# Shaping a nanobody against a resolvase domain

Our target is the N-terminal domain of a resolvase from Actinomycetes.

Target sequence: MGLIHAWRMQRLVSDARTAFERGDLTFIAGFDIDTRRRVSMKQIRREIDLIINAVEPIGWECVSVEPFLASVKIDFLRQS

Starting nanobody, numbered sequentially along the chain: EVQLVESGGGLVQAGGSLRLSCVASGIIDKRSEMAWYRQPPGNERDWVATIWWGLTAYADSVKGRFTVSRDNAKNTLYLQMNSLEPEDTATYYCWDDERKIWGQGTLVTVSS

Predicted complex (target, then binder):
């Protein structure tokens, strides 16, 4: 199982769709990494790819993926 | 048809710094994983650092001393090497994981 459960992904997609329909120019997604548990970079990359692949088809383009404290921040811009 | 060309290697005293560059002849997609490897004389090629988007990872032997970065507008991958040690002596290679290609390498020699 990935770092994000199916119900969290459904909420993320719903939020991304709502932001897009509202006319937002940007959308920000992310997830926390539990620093008390060993999490491989491969698992982190897989979760990032899952989010990008779920959000971009709505009409977004991923433009940045950055560490932010104990989290990963994923920035999207509205596709032109 | 895309080529990677490393530069910036040379002779440096222990404790010194060097910045390596790897210029791609094609567009580097920030979604592509790129990496630095090094091959010490008479040894196998070892992983040094990786960059994917804004995420980086480092071999334990270089953590805190080396920094990988890239400038997508210039199609260039960088390796900033600080606090160099003789054990860092190697030919350094750039790797593009999407295209599965190596650069030609640039030699770094660290004298004691």
């Amino acid at each position: 199982m990935g770092l994000i459960h199916a119900w969290r992904m459904q909420r993320l997609v719903s939020d991304a769709r709502t932001a897009f329909e509202r006319g937002d120019l940007t959308f920000i997604a992310g997830f926390d990494i539990d620093t008390r548990r060993r999490v491989s970079m491969k698992q982190i990359r897989r979760e990032i790819d899952l989010i990008i692949n779920a959000v971009e088809p709505i009409g977004w383009e991923c433009v940045s993926v950055e560490p932010f404290l104990a989290s990963v921040k994923i920035d999207f811009l509205r596709q032109s | 048809e895309v080529q990677l060309v490393e530069s910036g290697g040379g002779l440096v005293q222990a404790g010194g710094s060097l910045r390596l560059s790897c210029v791609a002849s094609g567009i580097i997609d920030k979604r592509s994983e790129m990496a630095w490897y090094r091959q010490p004389p008479g040894n196998e090629r070892d992983w040094v650092a990786t960059i994917w988007w804004g995420l980086t990872a480092y071999a334990d032997s270089v953590k805190g001393r080396f920094t990988v970065s890239r400038d997508n507008a210039k199609n260039t991958l960088y390796l900033q090497m600080n606090s160099l040690e003789p054990e860092d002596t190697a030919t350094y290679y750039c790797w593009d994981d999407e295209r599965k290609i190596w650069g030609q390498g640039t030699l770094v020699t660290v004298s004691s």

Nothing here is measured in an assay: the structures and all effects on binding are a model's predictions.

## 1. Leucine at position 31

We begin in the binder's CDR1, with leucine in place of Arg31. The variant is predicted to bind more weakly than the starting design, which remains our baseline. Arginine forms a salt bridge with Glu56 on a target helix, and leucine has no charge to offer. That may be the cost, though the variant's pose is too uncertain to tell.

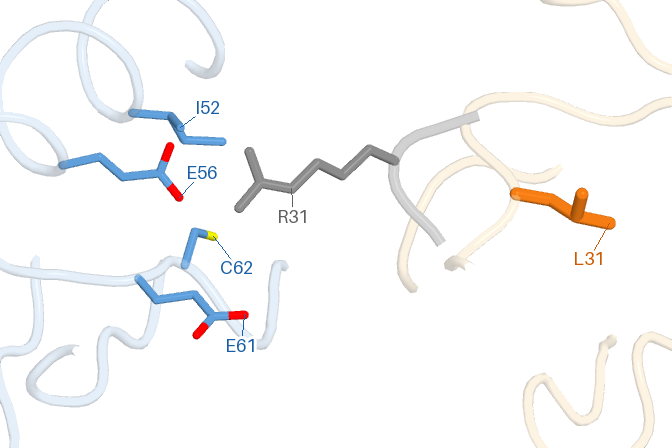
Leucine (new, orange) in place of Arg31 (old, gray), laid onto the earlier pose, with target Ile52, Glu56, Glu61 and Cys62 in blue. Each close-up shows one of several predicted models, with close polar atoms joined by dashes; some don't hold up in repeat predictions, and the text doesn't count them.

## 2. Phenylalanine at position 52

Now we move to CDR2, with phenylalanine in place of Trp52. This comes out ahead in the prediction and becomes the baseline. The smaller ring still rests against the target's Arg45 and Ile48 but gives up Asp49. Meanwhile Asp97, in the binder's CDR3, gains a salt bridge to Arg45. Perhaps trimming the ring gives that arginine room to meet another acidic partner.

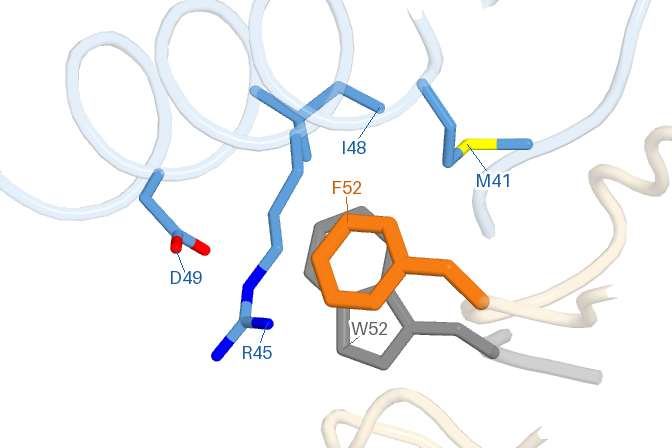
Phenylalanine in place of Trp52, beside target Arg45, Ile48 and Asp49.

## 3. Asparagine at position 33

What about asparagine in place of Glu33, in CDR1? The predicted effect is negative, so glutamate stays. Asparagine still touches the target's Arg45, but it is shorter and neutral and cannot form glutamate's salt bridge. The bridge from the binder's Asp97 goes too, so one substitution costs Arg45 both partners.

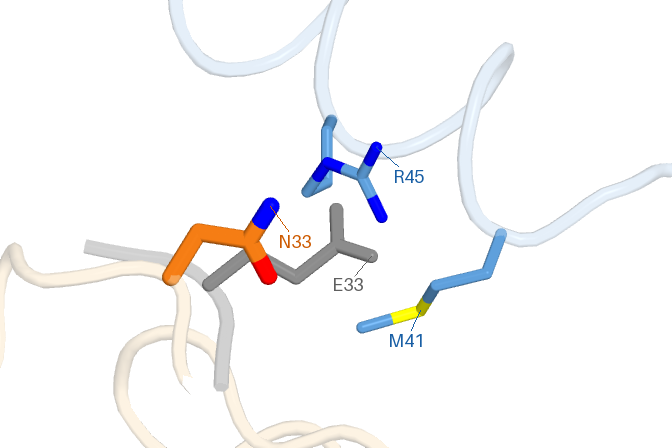
Asparagine in place of Glu33, near target Met41 and Arg45.

## 4. Positions 33, 52 and 54

Three substitutions arrive together: arginine in place of Glu33, tryptophan in place of Phe52 and aspartate in place of Gly54. The variant comes out far behind in the prediction and cannot be reliably placed on the target. In the baseline, Glu33 and Phe52 both meet the target's Arg45, while Gly54 makes a backbone hydrogen bond with its Val65. Arginine facing arginine suggests repulsion, but we cannot separate the three effects.

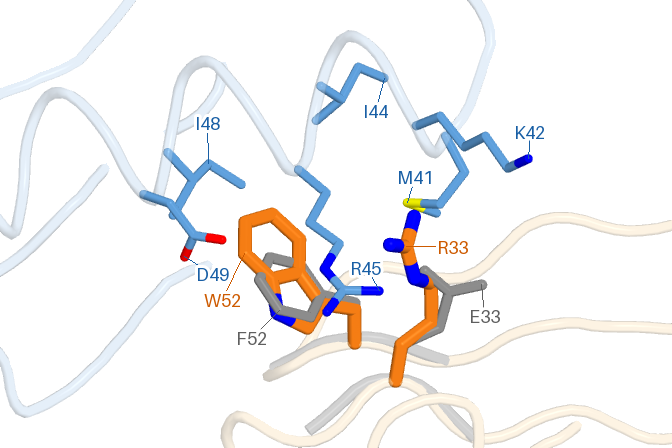
Tryptophan in place of Phe52 and arginine in place of Glu33, laid onto the earlier pose near target Met41, Arg45 and Ile48.

## 5. Histidine at position 31

With histidine in place of Arg31, the nanobody is predicted to bind more weakly, and we keep arginine. In this baseline, arginine reaches both the target's Glu56 and the backbone of its Cys62. Histidine holds no lasting contact, probably because it is shorter and mostly uncharged at neutral pH.

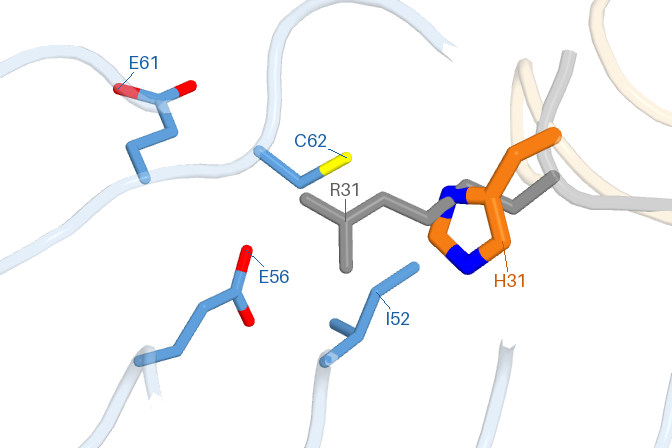
Histidine in place of Arg31, with target Ile52, Glu56, Glu61 and Cys62.

## 6. Glutamine at position 33

Next comes glutamine in place of Glu33, and it falls behind the baseline in the prediction. Glutamine lies against the target's Arg45 without forming a salt bridge. Notice how clean this comparison is: the two side chains have nearly the same size and shape, so the negative charge appears to be what matters.

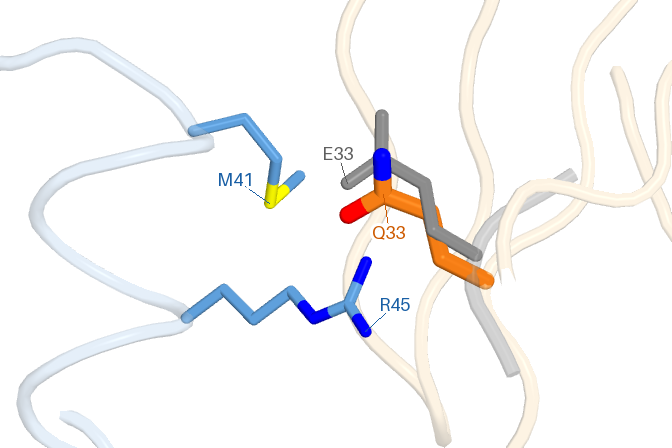
Glutamine in place of Glu33, beside target Met41 and Arg45.

## 7. Proline at position 52

Proline in place of Phe52 has a strongly negative predicted effect, and the baseline stands. The ring that covers the target's Arg45 and Ile48 is gone, and no dependable pose emerges. Proline has little reach and restricts the backbone, so it may both remove packing and distort CDR2.

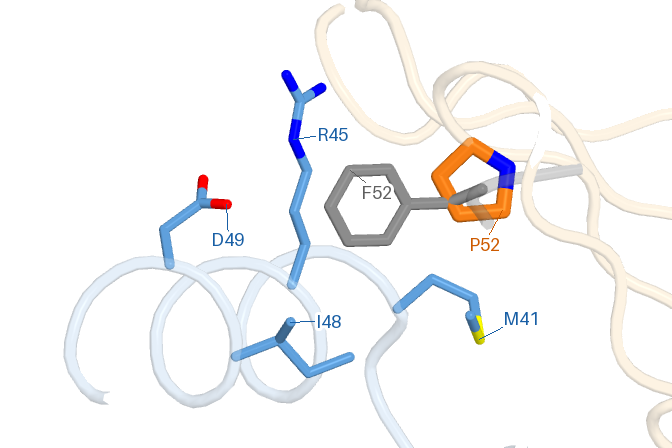
Proline in place of Phe52, with target Met41, Arg45, Ile48 and Asp49.

## 8. Isoleucine at position 55

Further along CDR2, we have isoleucine in place of Leu55. This variant is predicted to bind more tightly, and we carry it forward alongside Phe52. Leucine touches Val65, Glu66 and Pro67 on a target strand. Isoleucine keeps those and adds the target's Met41 and Val72. The atoms are the same, but branching nearer the backbone seems to fit the largely hydrophobic patch between helix and strands better.

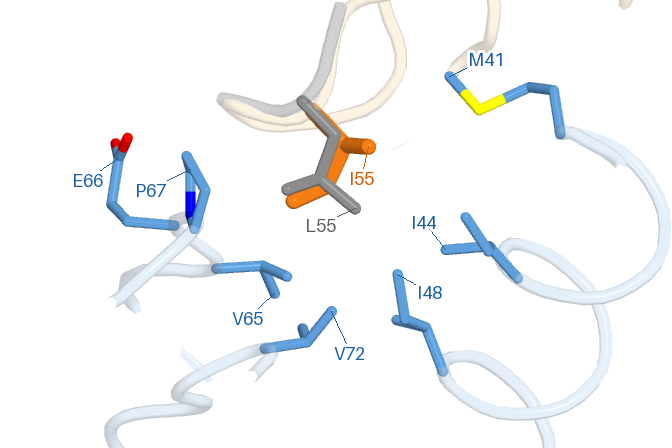
Isoleucine in place of Leu55, among target Met41, Val65, Glu66, Pro67 and Val72.

## 9. Lysine at position 54

Next door, lysine in place of Gly54 leaves predicted binding essentially unchanged, so the baseline keeps glycine. The backbone hydrogen bond to the target's Val65 survives, and the new side chain lies along its Glu66 and forms a salt bridge. The binder's Arg31 also picks up a hydrogen bond to the backbone of target Cys62. The contacts do not explain why these additions bring no gain.

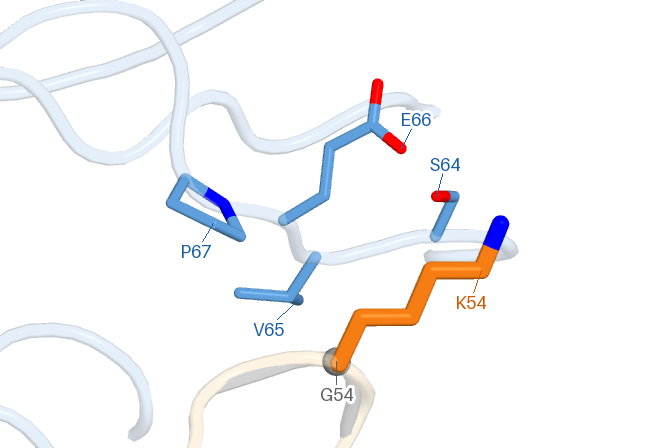
Lysine in place of Gly54, alongside target Ser64, Val65, Glu66 and Pro67.

## 10. Positions 50, 52 and 53

Here CDR2 takes tryptophan in place of Thr50, tryptophan in place of Phe52 and tyrosine in place of Trp53. The result is predicted to bind much more weakly, and its pose is uncertain. In the baseline, Thr50 touches target Met41, Phe52 sits on the helix, and Trp53 spans the target's Ile52 and its strand from Cys62 to Val65. Crowding at the helix and poorer coverage of the strand are both plausible.

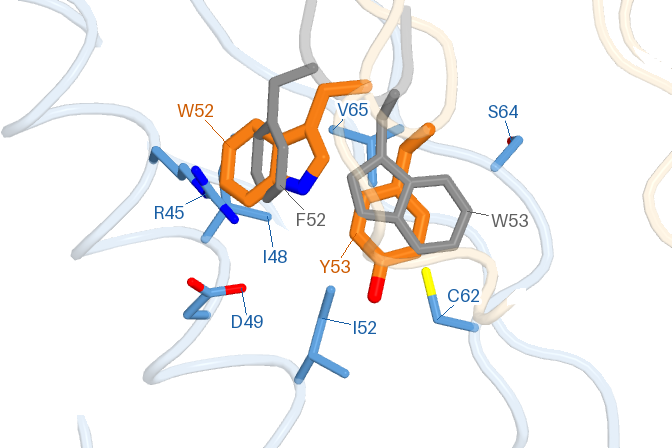
Tyrosine in place of Trp53 and tryptophan in place of Phe52, near target Arg45, Ile48, Ile52, Cys62 and Val65.

## 11. Positions 52, 55 and 56

This variant combines tryptophan in place of Phe52, valine in place of Ile55 and isoleucine in place of Thr56. In the prediction, it comes out far behind. Tryptophan regains target Asp49, but the binder's Asp97 loses its bridge to Arg45. Valine keeps only target Met41 from isoleucine's patch, while position 56 just grazes Met41 before and after. The lost bridge and the reduced packing may both contribute.

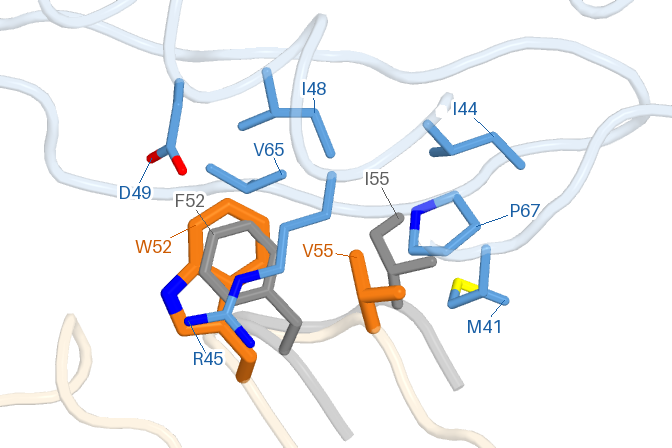
Valine in place of Ile55 and tryptophan in place of Phe52, with target Met41, Arg45, Asp49 and Val65.

## 12. Positions 52, 55 and 100

Now consider tryptophan in place of Phe52, leucine in place of Ile55 and, in CDR3, aspartate in place of Lys100. The predicted effect is large and negative. Tryptophan again reaches target Asp49, and leucine lets go of target Met41 and Val72. Undoing two earlier gains is the likely explanation. Neither residue at position 100 stays in touch with the target, though we cannot exclude an effect of reversing its charge.

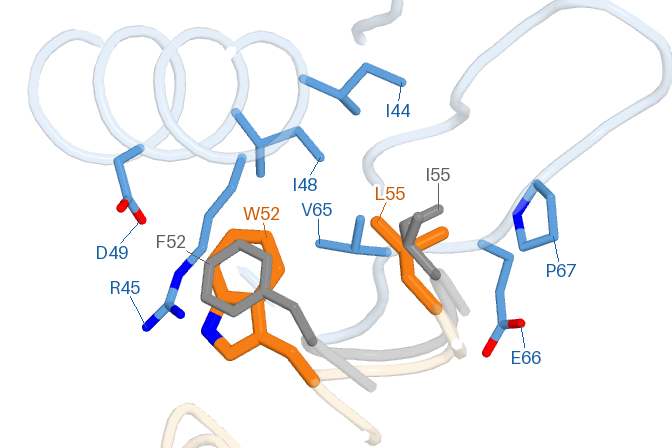
Leucine in place of Ile55 and tryptophan in place of Phe52, with target Arg45, Asp49, Val65 and Pro67.

## 13. Glycine at position 52

What happens with glycine in place of Phe52? The nanobody is predicted to bind far more weakly, with no trustworthy pose, and the baseline holds. Glycine has no side chain to lay against the target's Arg45 and Ile48, and it may loosen the loop. The benefit of going smaller than tryptophan evidently has a limit.

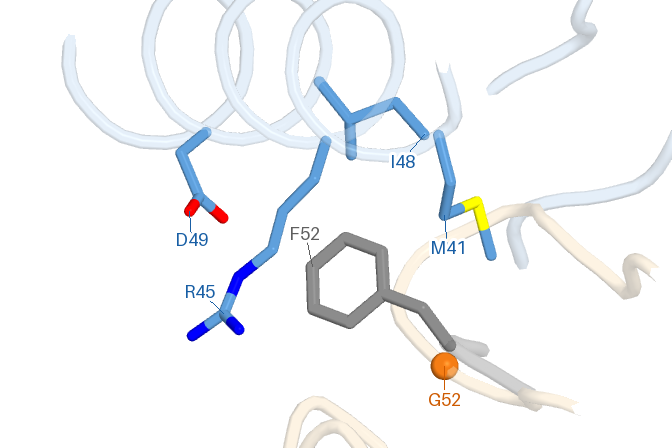
Glycine in place of Phe52, laid onto the earlier pose beside target Met41, Arg45, Ile48 and Asp49.

## 14. Positions 29, 52 and 54

This time we have serine in place of Asp29, leucine in place of Phe52 and lysine in place of Gly54. The variant comes out ahead in the prediction, and all three substitutions join the baseline.

Position 29, in CDR1, has no persistent target contact either way. Leucine stays on the target's Arg45 and trades Ile48 for Met41. Lysine keeps the backbone bond to target Val65 and adds packing and a salt bridge with Glu66.

Other binder residues shift as well. Lys30 gains a hydrogen bond to the backbone of target Cys62. Arg31 moves its salt bridge from Glu56 to Asp49 and settles against the target's Ile52, while Ile55 releases Val65 and Pro67. Remember that Lys54 alone makes essentially no difference, so we can credit only the combination.

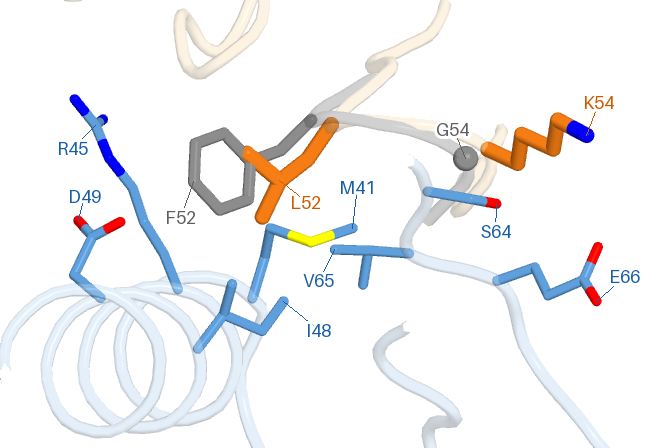
Leucine in place of Phe52 and lysine in place of Gly54, with target Met41, Arg45, Ile48, Val65 and Glu66.

## 15. Positions 33, 50 and 52

Arginine in place of Glu33 now comes with serine in place of Thr50 and methionine in place of Leu52. Together they have a strongly negative predicted effect and leave the pose unresolved. The three residues they replace cover the target's Met41 and Arg45. As in variant 4, a positive charge facing Arg45 is a reasonable suspect, but it is not tested alone.

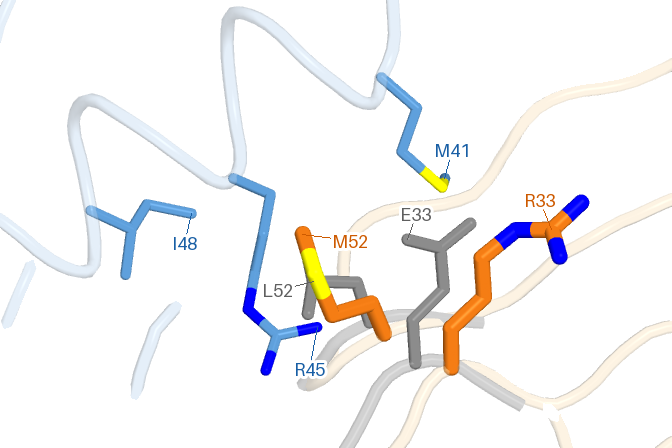
Methionine in place of Leu52 and arginine in place of Glu33, near target Met41, Arg45 and Ile48.

## 16. Positions 53, 55 and 57

Take isoleucine in place of Trp53, proline in place of Ile55 and tyrosine in place of Ala57. This variant lands far behind in the prediction, without a reliable pose. It alters tryptophan's broad contact with the target strand, isoleucine's packing against target Met41, Glu66 and Val72, and a position that only brushes Met41. Lost hydrophobic surface, a bent loop or added bulk could each be responsible.

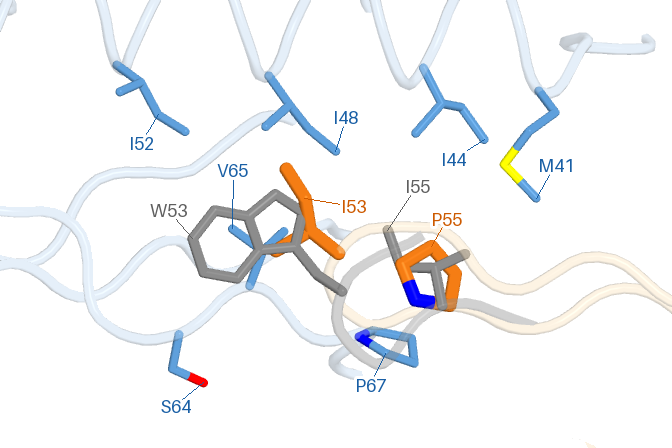
Isoleucine in place of Trp53 and proline in place of Ile55, laid onto the earlier pose near target Met41, Ile52, Ser64 and Val65.

## 17. Methionine at position 55

With methionine in place of Ile55, the design is predicted to bind more weakly, so isoleucine stays. Methionine keeps the target's Met41, Glu66 and Val72 and even adds Pro67, so the contacts alone do not account for this. One possibility is that its flexible chain costs more to hold still.

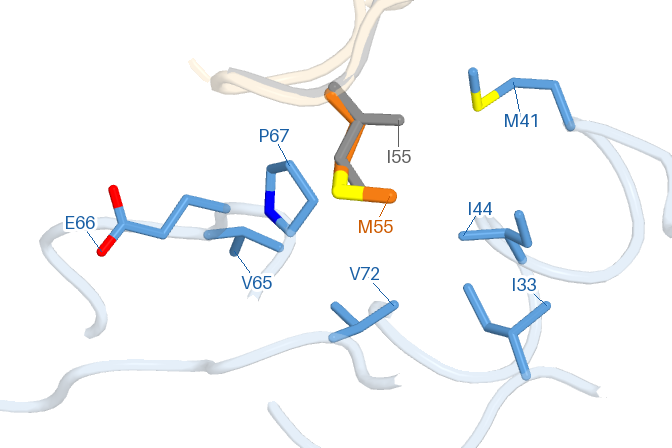
Methionine in place of Ile55, among target Met41, Glu66, Pro67 and Val72.

## 18. Proline at position 31

Back in CDR1, proline in place of Arg31 comes out far behind in the prediction. The baseline arginine pairs with the target's Asp49, leans on its Ile52 and hydrogen bonds to its Asn53. Proline sustains none of this. The binder's Lys30 also switches its salt bridge from target Glu61 to Glu56, which apparently cannot make up the loss.

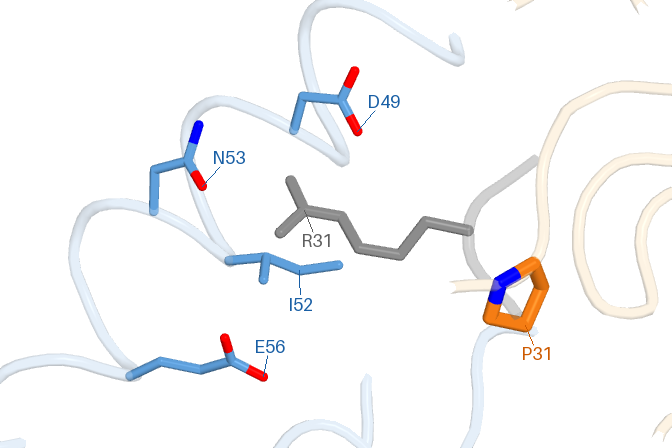
Proline in place of Arg31, beside target Asp49, Ile52, Asn53 and Glu56.

## What this target wants from a binder

The best design overall is variant 14, which is predicted to bind far more tightly than the starting nanobody and has a confidently modelled interface. It differs from the start by Ser29, Leu52, Lys54 and Ile55.

Final sequence: EVQLVESGGGLVQAGGSLRLSCVASGIISKRSEMAWYRQPPGNERDWVATILWKITAYADSVKGRFTVSRDNAKNTLYLQMNSLEPEDTATYYCWDDERKIWGQGTLVTVSS

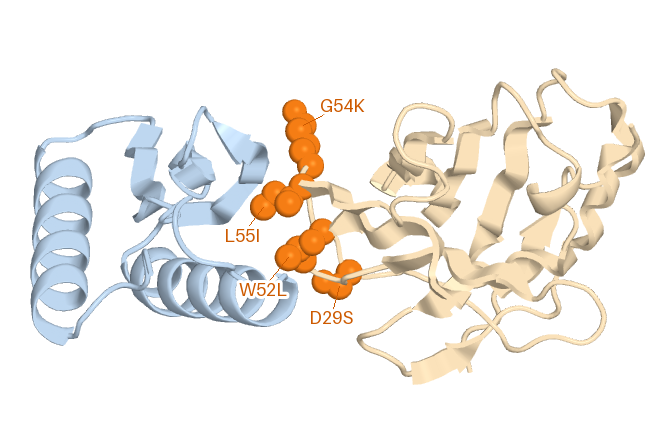
The final complex, with the target in pale blue, the binder in pale orange and the side chains that differ from the start as orange spheres.

So what do we take away? Along the target's helix, the predictions favor complementary charges. The binder's Glu33 and Asp97 both pair with Arg45, and its Arg31 reaches an acidic partner, Asp49 in the final design. Beside it, Lys30 meets target Glu61 on the strand.

In CDR2, they favor hydrophobic side chains of a particular size and shape. Position 52 does well with phenylalanine, or with leucine in the company of Ser29 and Lys54. Position 55 prefers isoleucine to leucine or methionine. Trp53 spans helix and strand, and Thr50 touches target Met41, although neither is varied alone. Position 54 holds target Val65 through its backbone, with either glycine or lysine.

The predictions argue against neutral amides at binder position 33, against leucine, histidine or proline at 31, and against glycine, proline or tryptophan at 52. Arginine at 33 is suspect too, though we see it only in combinations. And as Lys54 alone and Met55 show, an extra contact does not by itself mean tighter predicted binding.